Interviewer: A methionine juts from a loop of our target, a phage tail assembly chaperone from Pseudomonadaceae, and both helices of a 64-residue minibinder gather around it.

The target is: MRKEDFYTKPNADKGVKMPLMQADGSQSEHWLMVRGIDSDAFRKTKFEGARAMRDLPANASDWDRAEARDESVMNSLVALVADWSFEEPCTPEAVREFLSNAPLIADAVDSVAADRSRFFGIASEPSSSTPKQS

The starting binder is: DEEEKEELEKKKRLLYSMYDILQLLLYEMENSDDGEAKEKAKKYFEIINPIYKKLYRIIKEEEQ

Structure prediction before any mutation:
């Protein structure tokens, strides 16, 4: 057992494949690559969002605070999607549109990303038999 | 009327919980290094998914 077996950050940065199920329970061929909450991309957006909330003026309206919070949450969700199987390029704008219109999938992204047990170790390749060369 | 709305919301919460479970099972089928674990995940998925589909249909009919 090596110290790297306790790591979660490398696989969180790489992401894991989350297959997509349709809302009606039917399977699909599509997937997202979902980063973990220990990833640099996620932690940067969480930091930026928390700072944005703290930096709001004392007289910010309730609506302004709600918008800032919602924007921060969405920015963090978007940062969790590293890639996808859809034909469109996986850009932050496209991911934002997708997740905002597919809230069950957004919830699944959040759930997958939050479970650190999925990101332990080095190169947790699914079903991989690819030999590691010495 | 109020009771019907509360029951519908309970069904939706159950549906969302089942969606999460099914999504986790799909994830295990894709990502587990253990063939036995993959087969168990597939078995559980095949048990739960028909129940999810039925609940989904019930909810959609009640929302009409």
């Amino acid at each position: 057992m090596r110290k790297e077996d306790f790591y979660t950050k490398p696989n969180a940065d790489k992401g894991v494949k989350m297959p997509l199920m349709q809302a009606d329970g039917s399977q699909s061929e599509h997937w997202l690559m979902v980063r973990g909450i220990d990833s640099d991309a996620f932690r940067k957006t969480k930091f930026e969002g928390a700072r944005a909330m703290r930096d709001l003026p004392a007289n910010a309206s309730d609506w302004d605070r709600a918008e800032a919070r919602d924007e921060s949450v969405m920015n963090s969700l978007v940062a969790l999607v590293a890639d996808w199987s859809f034909e469109e390029p996986c850009t932050p704008e496209a991911v934002r549109e997708f997740l905002s219109n597919a809230p069950l999938i957004a919830d699944a992204v959040d759930s997958v990303a939050a479970d650190r047990s999925r990101f332990f170790g080095i190169a947790s390749e699914p079903s991989s038999s690819t030999p590691k060369q010495s | 009327d109020e009771e019907e709305k509360e029951e519908l919301e309970k069904k939706k919460r159950l549906l969302y919980s089942m969606y999460d479970i099914l999504q986790l099972l799909l994830y295990e089928m894709e990502n587990s290094d253990d063939g036995e674990a993959k087969e168990k995940a597939k078995k559980y998925f095949e048990i739960i998914n028909p129940i999810y589909k039925k609940l989904y249909r019930i909810i959609k009919e009640e929302e009409q």

Designer: That is the target's M21, flanked by a strand and a helical surface. Every structure and outcome here is computed, not measured, with effects judged by how a model rates the predicted interface.

Interviewer: What happens with the binder mutations L24D/Y56L?

Designer: L24, in the first helix, touches target R118, while Y56, in the second, lies against target A23 and D24. The mutant comes out behind in the prediction. It has no reliable placement, so the cause is unclear.

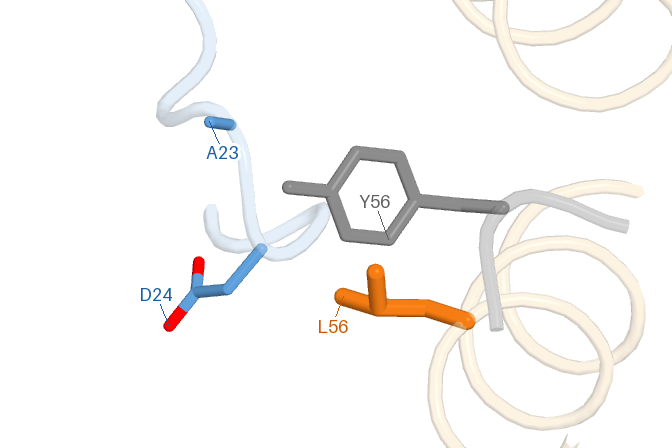
Y56L near target A23 and D24, with the old side chain gray, the new one orange and target residues blue. Each close-up shows one of several predicted models, with close polar atoms joined by dashes; the text follows the consensus of the predictions, so the two can differ.

Interviewer: And Y16R/Y27V?

Designer: Both are in the first helix, Y16 against target L104 and Y27 against target V16 and R118. By the model, this mutant is far more likely to bind, and it becomes the running best. R16 keeps L104 and adds a salt bridge to target D107, V27 meets target M18 and R118, and binder Q23 reaches target A108. Charge pairing, a closer fit or both could explain it.

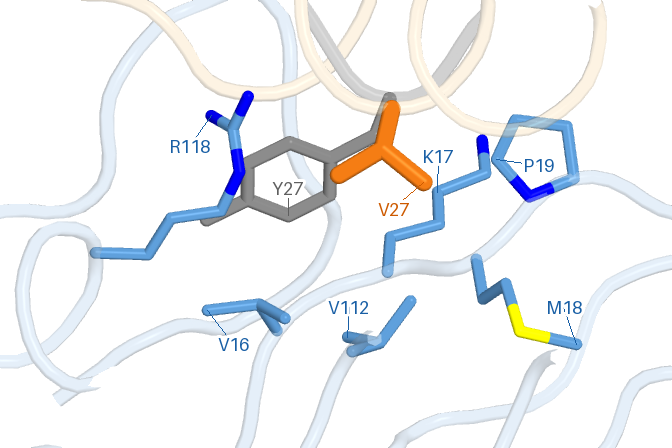
Y27V among target V16, M18, V112 and R118.

Interviewer: What about L26R/E28A?

Designer: L26 rests on target P19 and M21, and E28 forms a salt bridge with target R118. The pair falls behind the running best in the prediction. R26 keeps P19 and hydrogen-bonds to target Q27, but binder F45 loses Q27 and A28 scarcely reaches R118. The new bond may not repay the lost packing and charge pair.

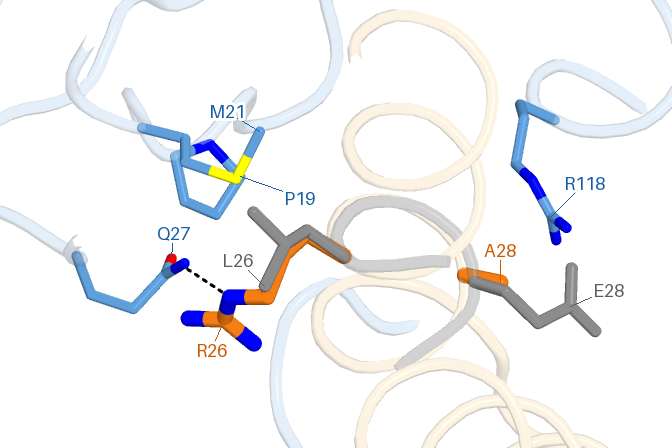
L26R/E28A with target P19, M21, Q27 and R118.

Interviewer: How does R16K/Y19M fare?

Designer: R16 contacts target L104 and D107; Y19 touches target L104 and M21, hydrogen-bonding to the latter's backbone. The prediction is about level, so the running best stays. The salt bridge and hydrogen bond go, and binder F45 leaves M21, but M19 lies against target M21, A23 and L104, and binder N31 gains target V16. New packing may offset the losses.

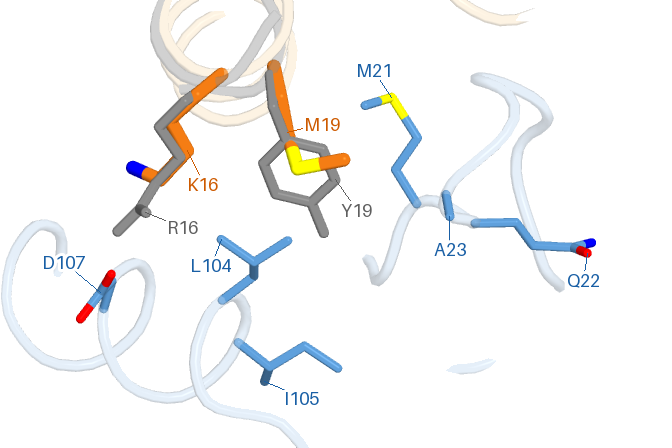
R16K/Y19M beside target M21, A23, L104 and D107.

Interviewer: What does E30L do?

Designer: E30, late in the first helix, sits against the target strand at K17 and P19, forming a salt bridge with the lysine. The model makes the mutant far less likely to bind and cannot place it with confidence. Leucine probably suffers because it offers the lysine no opposite charge.

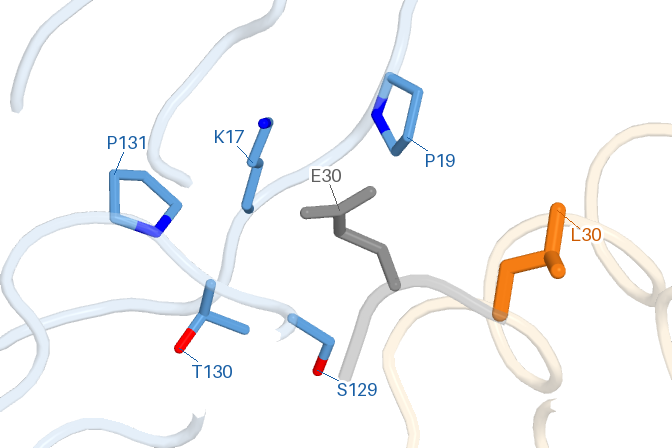
E30L laid onto the earlier design's pose, near target K17 and P19.

Interviewer: And E30N/N31H?

Designer: This replaces that same glutamate along with N31, which hydrogen-bonds to the backbone of target K17. It comes out far behind in the prediction. N30 touches only target P19, and H31 target V16; binder R16 also loses its salt bridge, and binder L26 its contact with M21. Losing both polar links to K17 is a plausible cause.

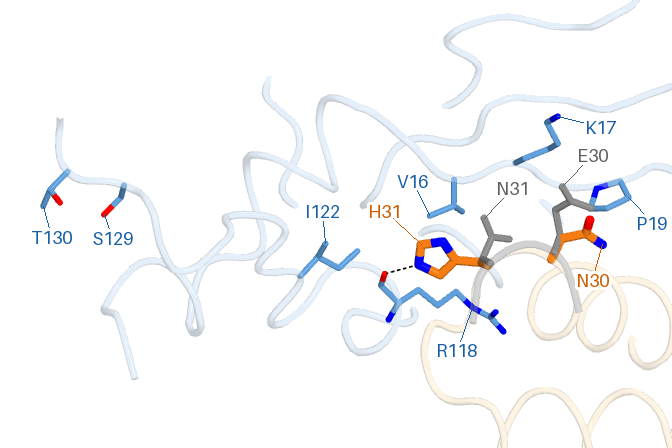
E30N/N31H by target V16, K17 and P19.

Interviewer: What about Y52R, in the second helix?

Designer: Y52 covers target A23, D24 and G25 and hydrogen-bonds to the A23 backbone. Binding becomes far less likely, by the model, and no dependable pose emerges. Arginine might seem suited to the nearby aspartate, but this loop probably prefers a flat ring to lie against.

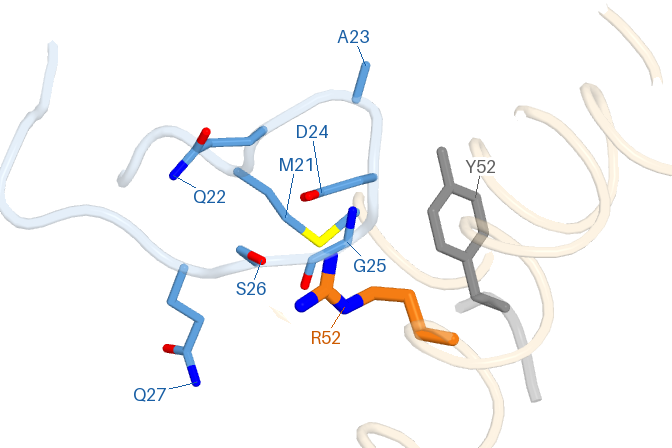
Y52R laid onto the earlier design's pose, beside target A23, D24 and G25.

Interviewer: How about D20R/L24H?

Designer: Neither first-helix residue has a consistent target contact in the running best. The mutant comes out ahead in the prediction, and both mutations carry forward. R20 touches target S111 and forms a salt bridge with D107, which binder R16 gives up. H24 hydrogen-bonds to S111, rests on target V112 and bonds through its own backbone to target R118. Binder V27 gains V112, and binder Q23 bonds to the M21 backbone. Engaging the target's helix likely helps, though the credit cannot be divided.

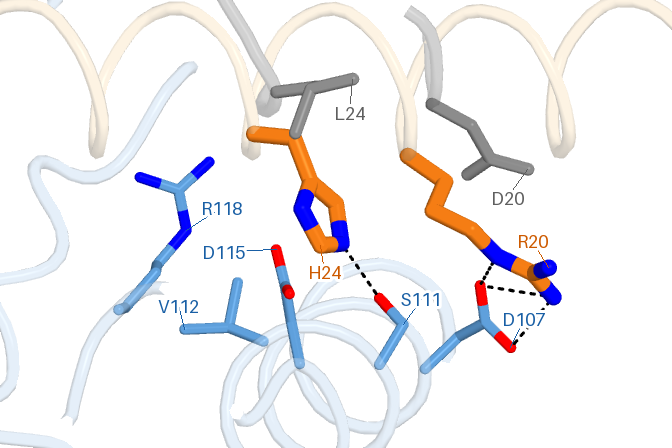
D20R/L24H facing target D107, S111, V112 and R118.

Interviewer: What comes of D33L?

Designer: D33 lies in the binder's connecting loop, with no regular partner on the target. The prediction puts this mutant far behind. Leucine finds no partner either, while binder E28 sits near the like-charged target D115, and binder R20, Q23 and N31 lose contacts with target S111, M21 and V16, respectively. Local contacts don't explain this; the loop may need a polar residue.

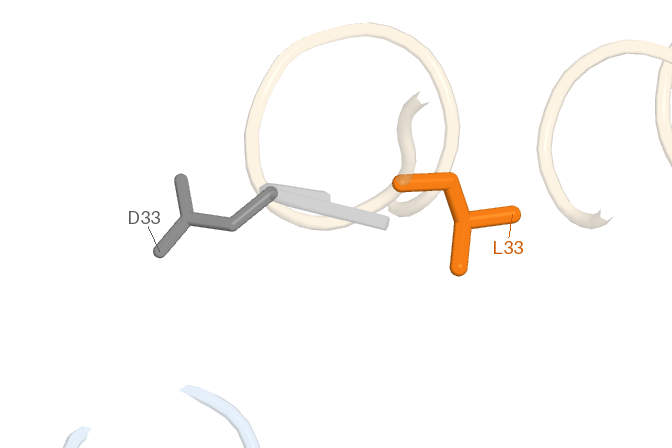
D33L, with the old binder laid onto the new pose and no target residue close enough to draw.

Interviewer: And L26F/K53A?

Designer: L26 touches target P19, and K53, in the second helix, touches target G25. Together the mutations leave the design far less likely to bind, by the model. F26 spreads over target P19, M21 and Q27, but binder F45 loses Q27, binder Y52 and Q23 lose their links to M21, and A53 only grazes target D24. The ring may displace its neighbors, although shortening the lysine could also matter.

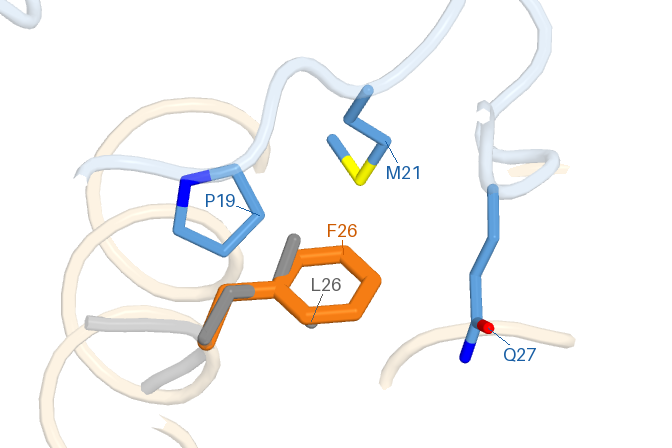
L26F among target P19, M21 and Q27.

Interviewer: Where does Y19I/L26K land?

Designer: Y19 bonds to the target's M21 backbone and nestles against M21, L104 and I105, while L26 rests on target P19. It lands behind in the prediction. I19 retains only M21, and K26 touches P19 and M21 and bonds to target Q27. Binder R20 loses its salt bridge. Isoleucine may be too short to span the hydrophobic patch, but its effect isn't isolated.

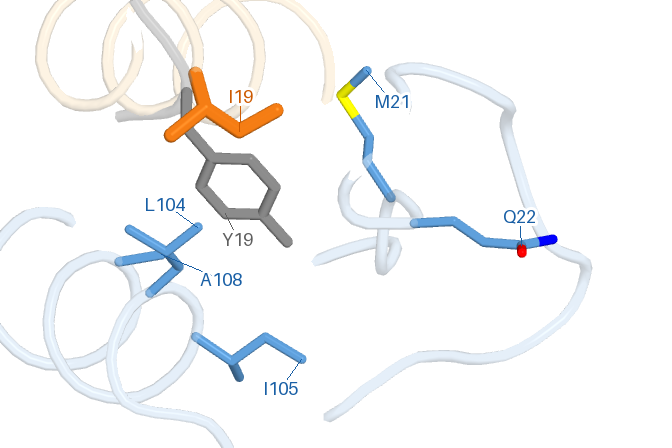
Y19I with target M21, L104, I105 and A108.

Interviewer: What about K53A/Y56R?

Designer: Both face the target loop, K53 at G25 and Y56 at A23 and D24. This mutant is less likely to bind, by the model. R56 keeps the tyrosine's partners and adds a bond to the A23 backbone, but A53 leaves G25, and binder L26 replaces F45 against target Q27. Perhaps the added bond cannot make up for thinner coverage of the loop.

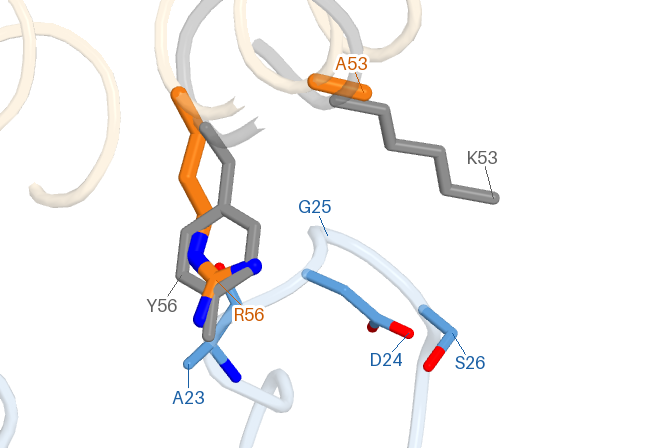
K53A/Y56R along target A23, D24, G25 and S26.

Interviewer: And H24K/E30A?

Designer: H24 engages target S111, V112 and R118, and E30 holds target K17 and P19. The mutant trails far behind in the prediction, with no trustworthy pose. That fits the other replacements of E30, though losing the histidine may contribute.

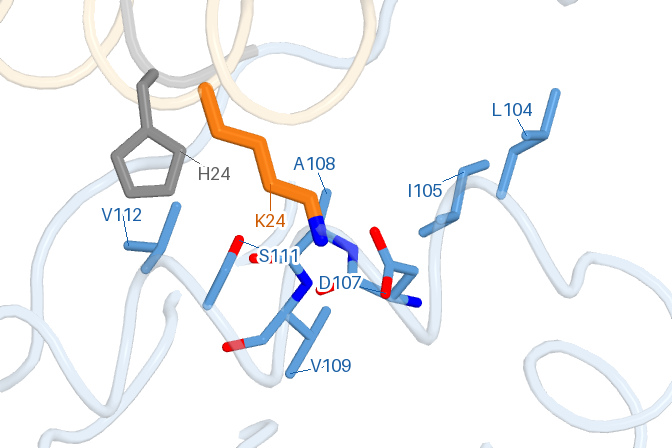
H24K laid onto the earlier design's pose, near target A108, S111 and V112.

Interviewer: What does K5E/D33K do?

Designer: Neither K5, early in the first helix, nor D33 keeps a target contact. The design is about as likely to bind as before, by the model, so neither mutation is kept. E5 stays free, K33 brushes target S124, and binder H24 gains a hydrogen bond to target R118. Position 33 apparently need not be acidic, which suggests leucine's trouble is its hydrophobicity.

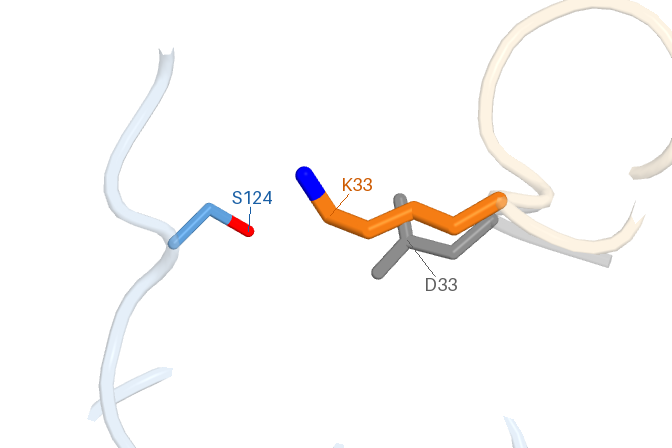
D33K near target S124.

Interviewer: How does N31Y compare?

Designer: N31 touches target V16 and bonds to the K17 backbone. Tyrosine comes out far behind in the prediction. It preserves those contacts and adds packing against target K17 and P126, yet binder R20 loses its salt bridge to D107. The bulky ring may shift the helix, though the local contacts alone don't explain the drop.

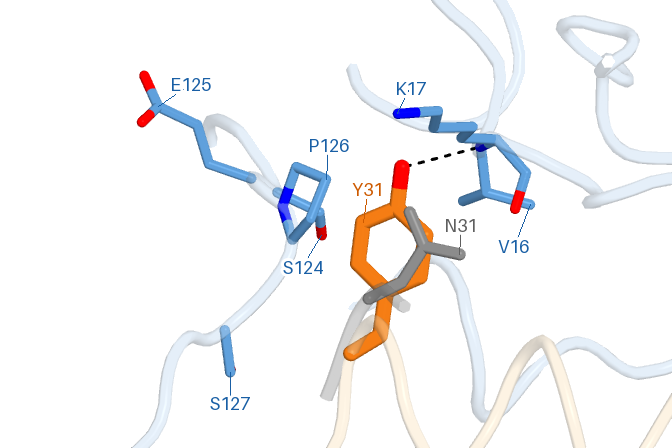
N31Y beside target V16, K17 and P126.

Interviewer: And Q23T?

Designer: Q23, in the first helix, hydrogen-bonds to the backbone of target P19 and M21 and touches target A108. The model finds the mutant more likely to bind, making it the running best. T23 gives up those bonds and sits against target M18 and A108. Binder Y19 gains A108 and binder R16 touches D107, while binder N31 leaves V16. A compact side chain probably lets the helix settle closer.

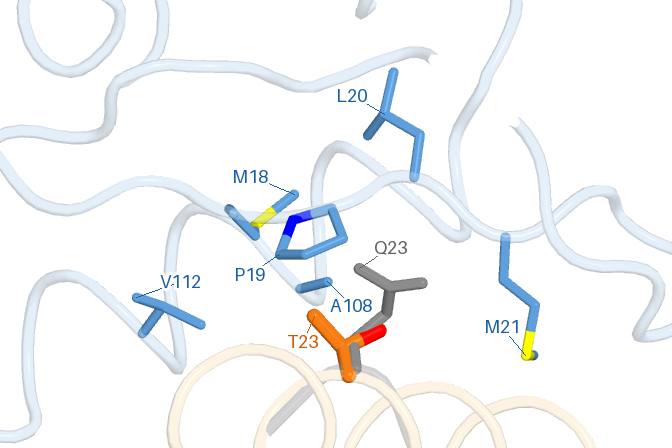
Q23T among target M18, P19, M21 and A108.

Interviewer: Which design is best overall?

Designer: The one carrying Y16R/D20R/Q23T/L24H/Y27V. It comes out far ahead of the start in the prediction, with a confidently modelled interface.

Its sequence is: DEEEKEELEKKKRLLRSMYRILTHLLVEMENSDDGEAKEKAKKYFEIINPIYKKLYRIIKEEEQ

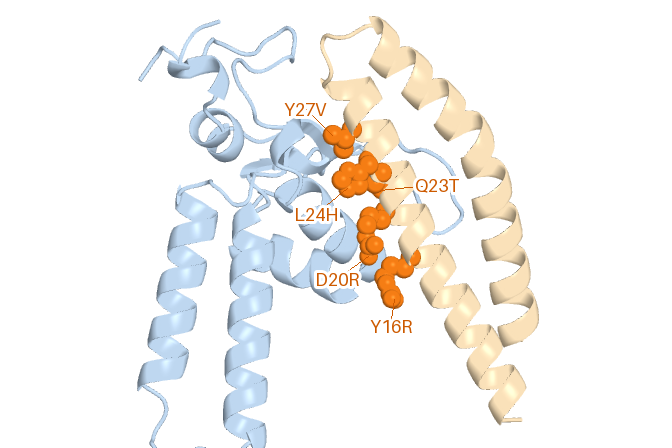
The whole final complex, target pale blue and binder pale orange, with side chains that differ from the start as orange spheres.

Interviewer: So what does this target want from a binder?

Designer: The predictions favor hydrophobic cover around target M21, supplied by binder Y19, L22, F45 and Y52, with position 19 long enough to reach target L104. Along the target's loop, they favor tyrosine at binder position 52, supported by K53 and Y56. At the strand, they favor an acidic residue at binder position 30 to pair with target K17, and a small polar asparagine at 31.

Facing the target's helical surface, they favor binder arginines at 16 and 20 near target D107, histidine at 24 for target S111, and compact residues at 23 and 27, although most of these arrive in pairs. They argue against removing the binder's E30, putting arginine at 52, adding bulk at 31 or placing leucine in the loop at 33. Every mutant replacing binder L26 also falls behind, always alongside another mutation. A side chain that makes more contacts of its own may still cost its neighbors theirs.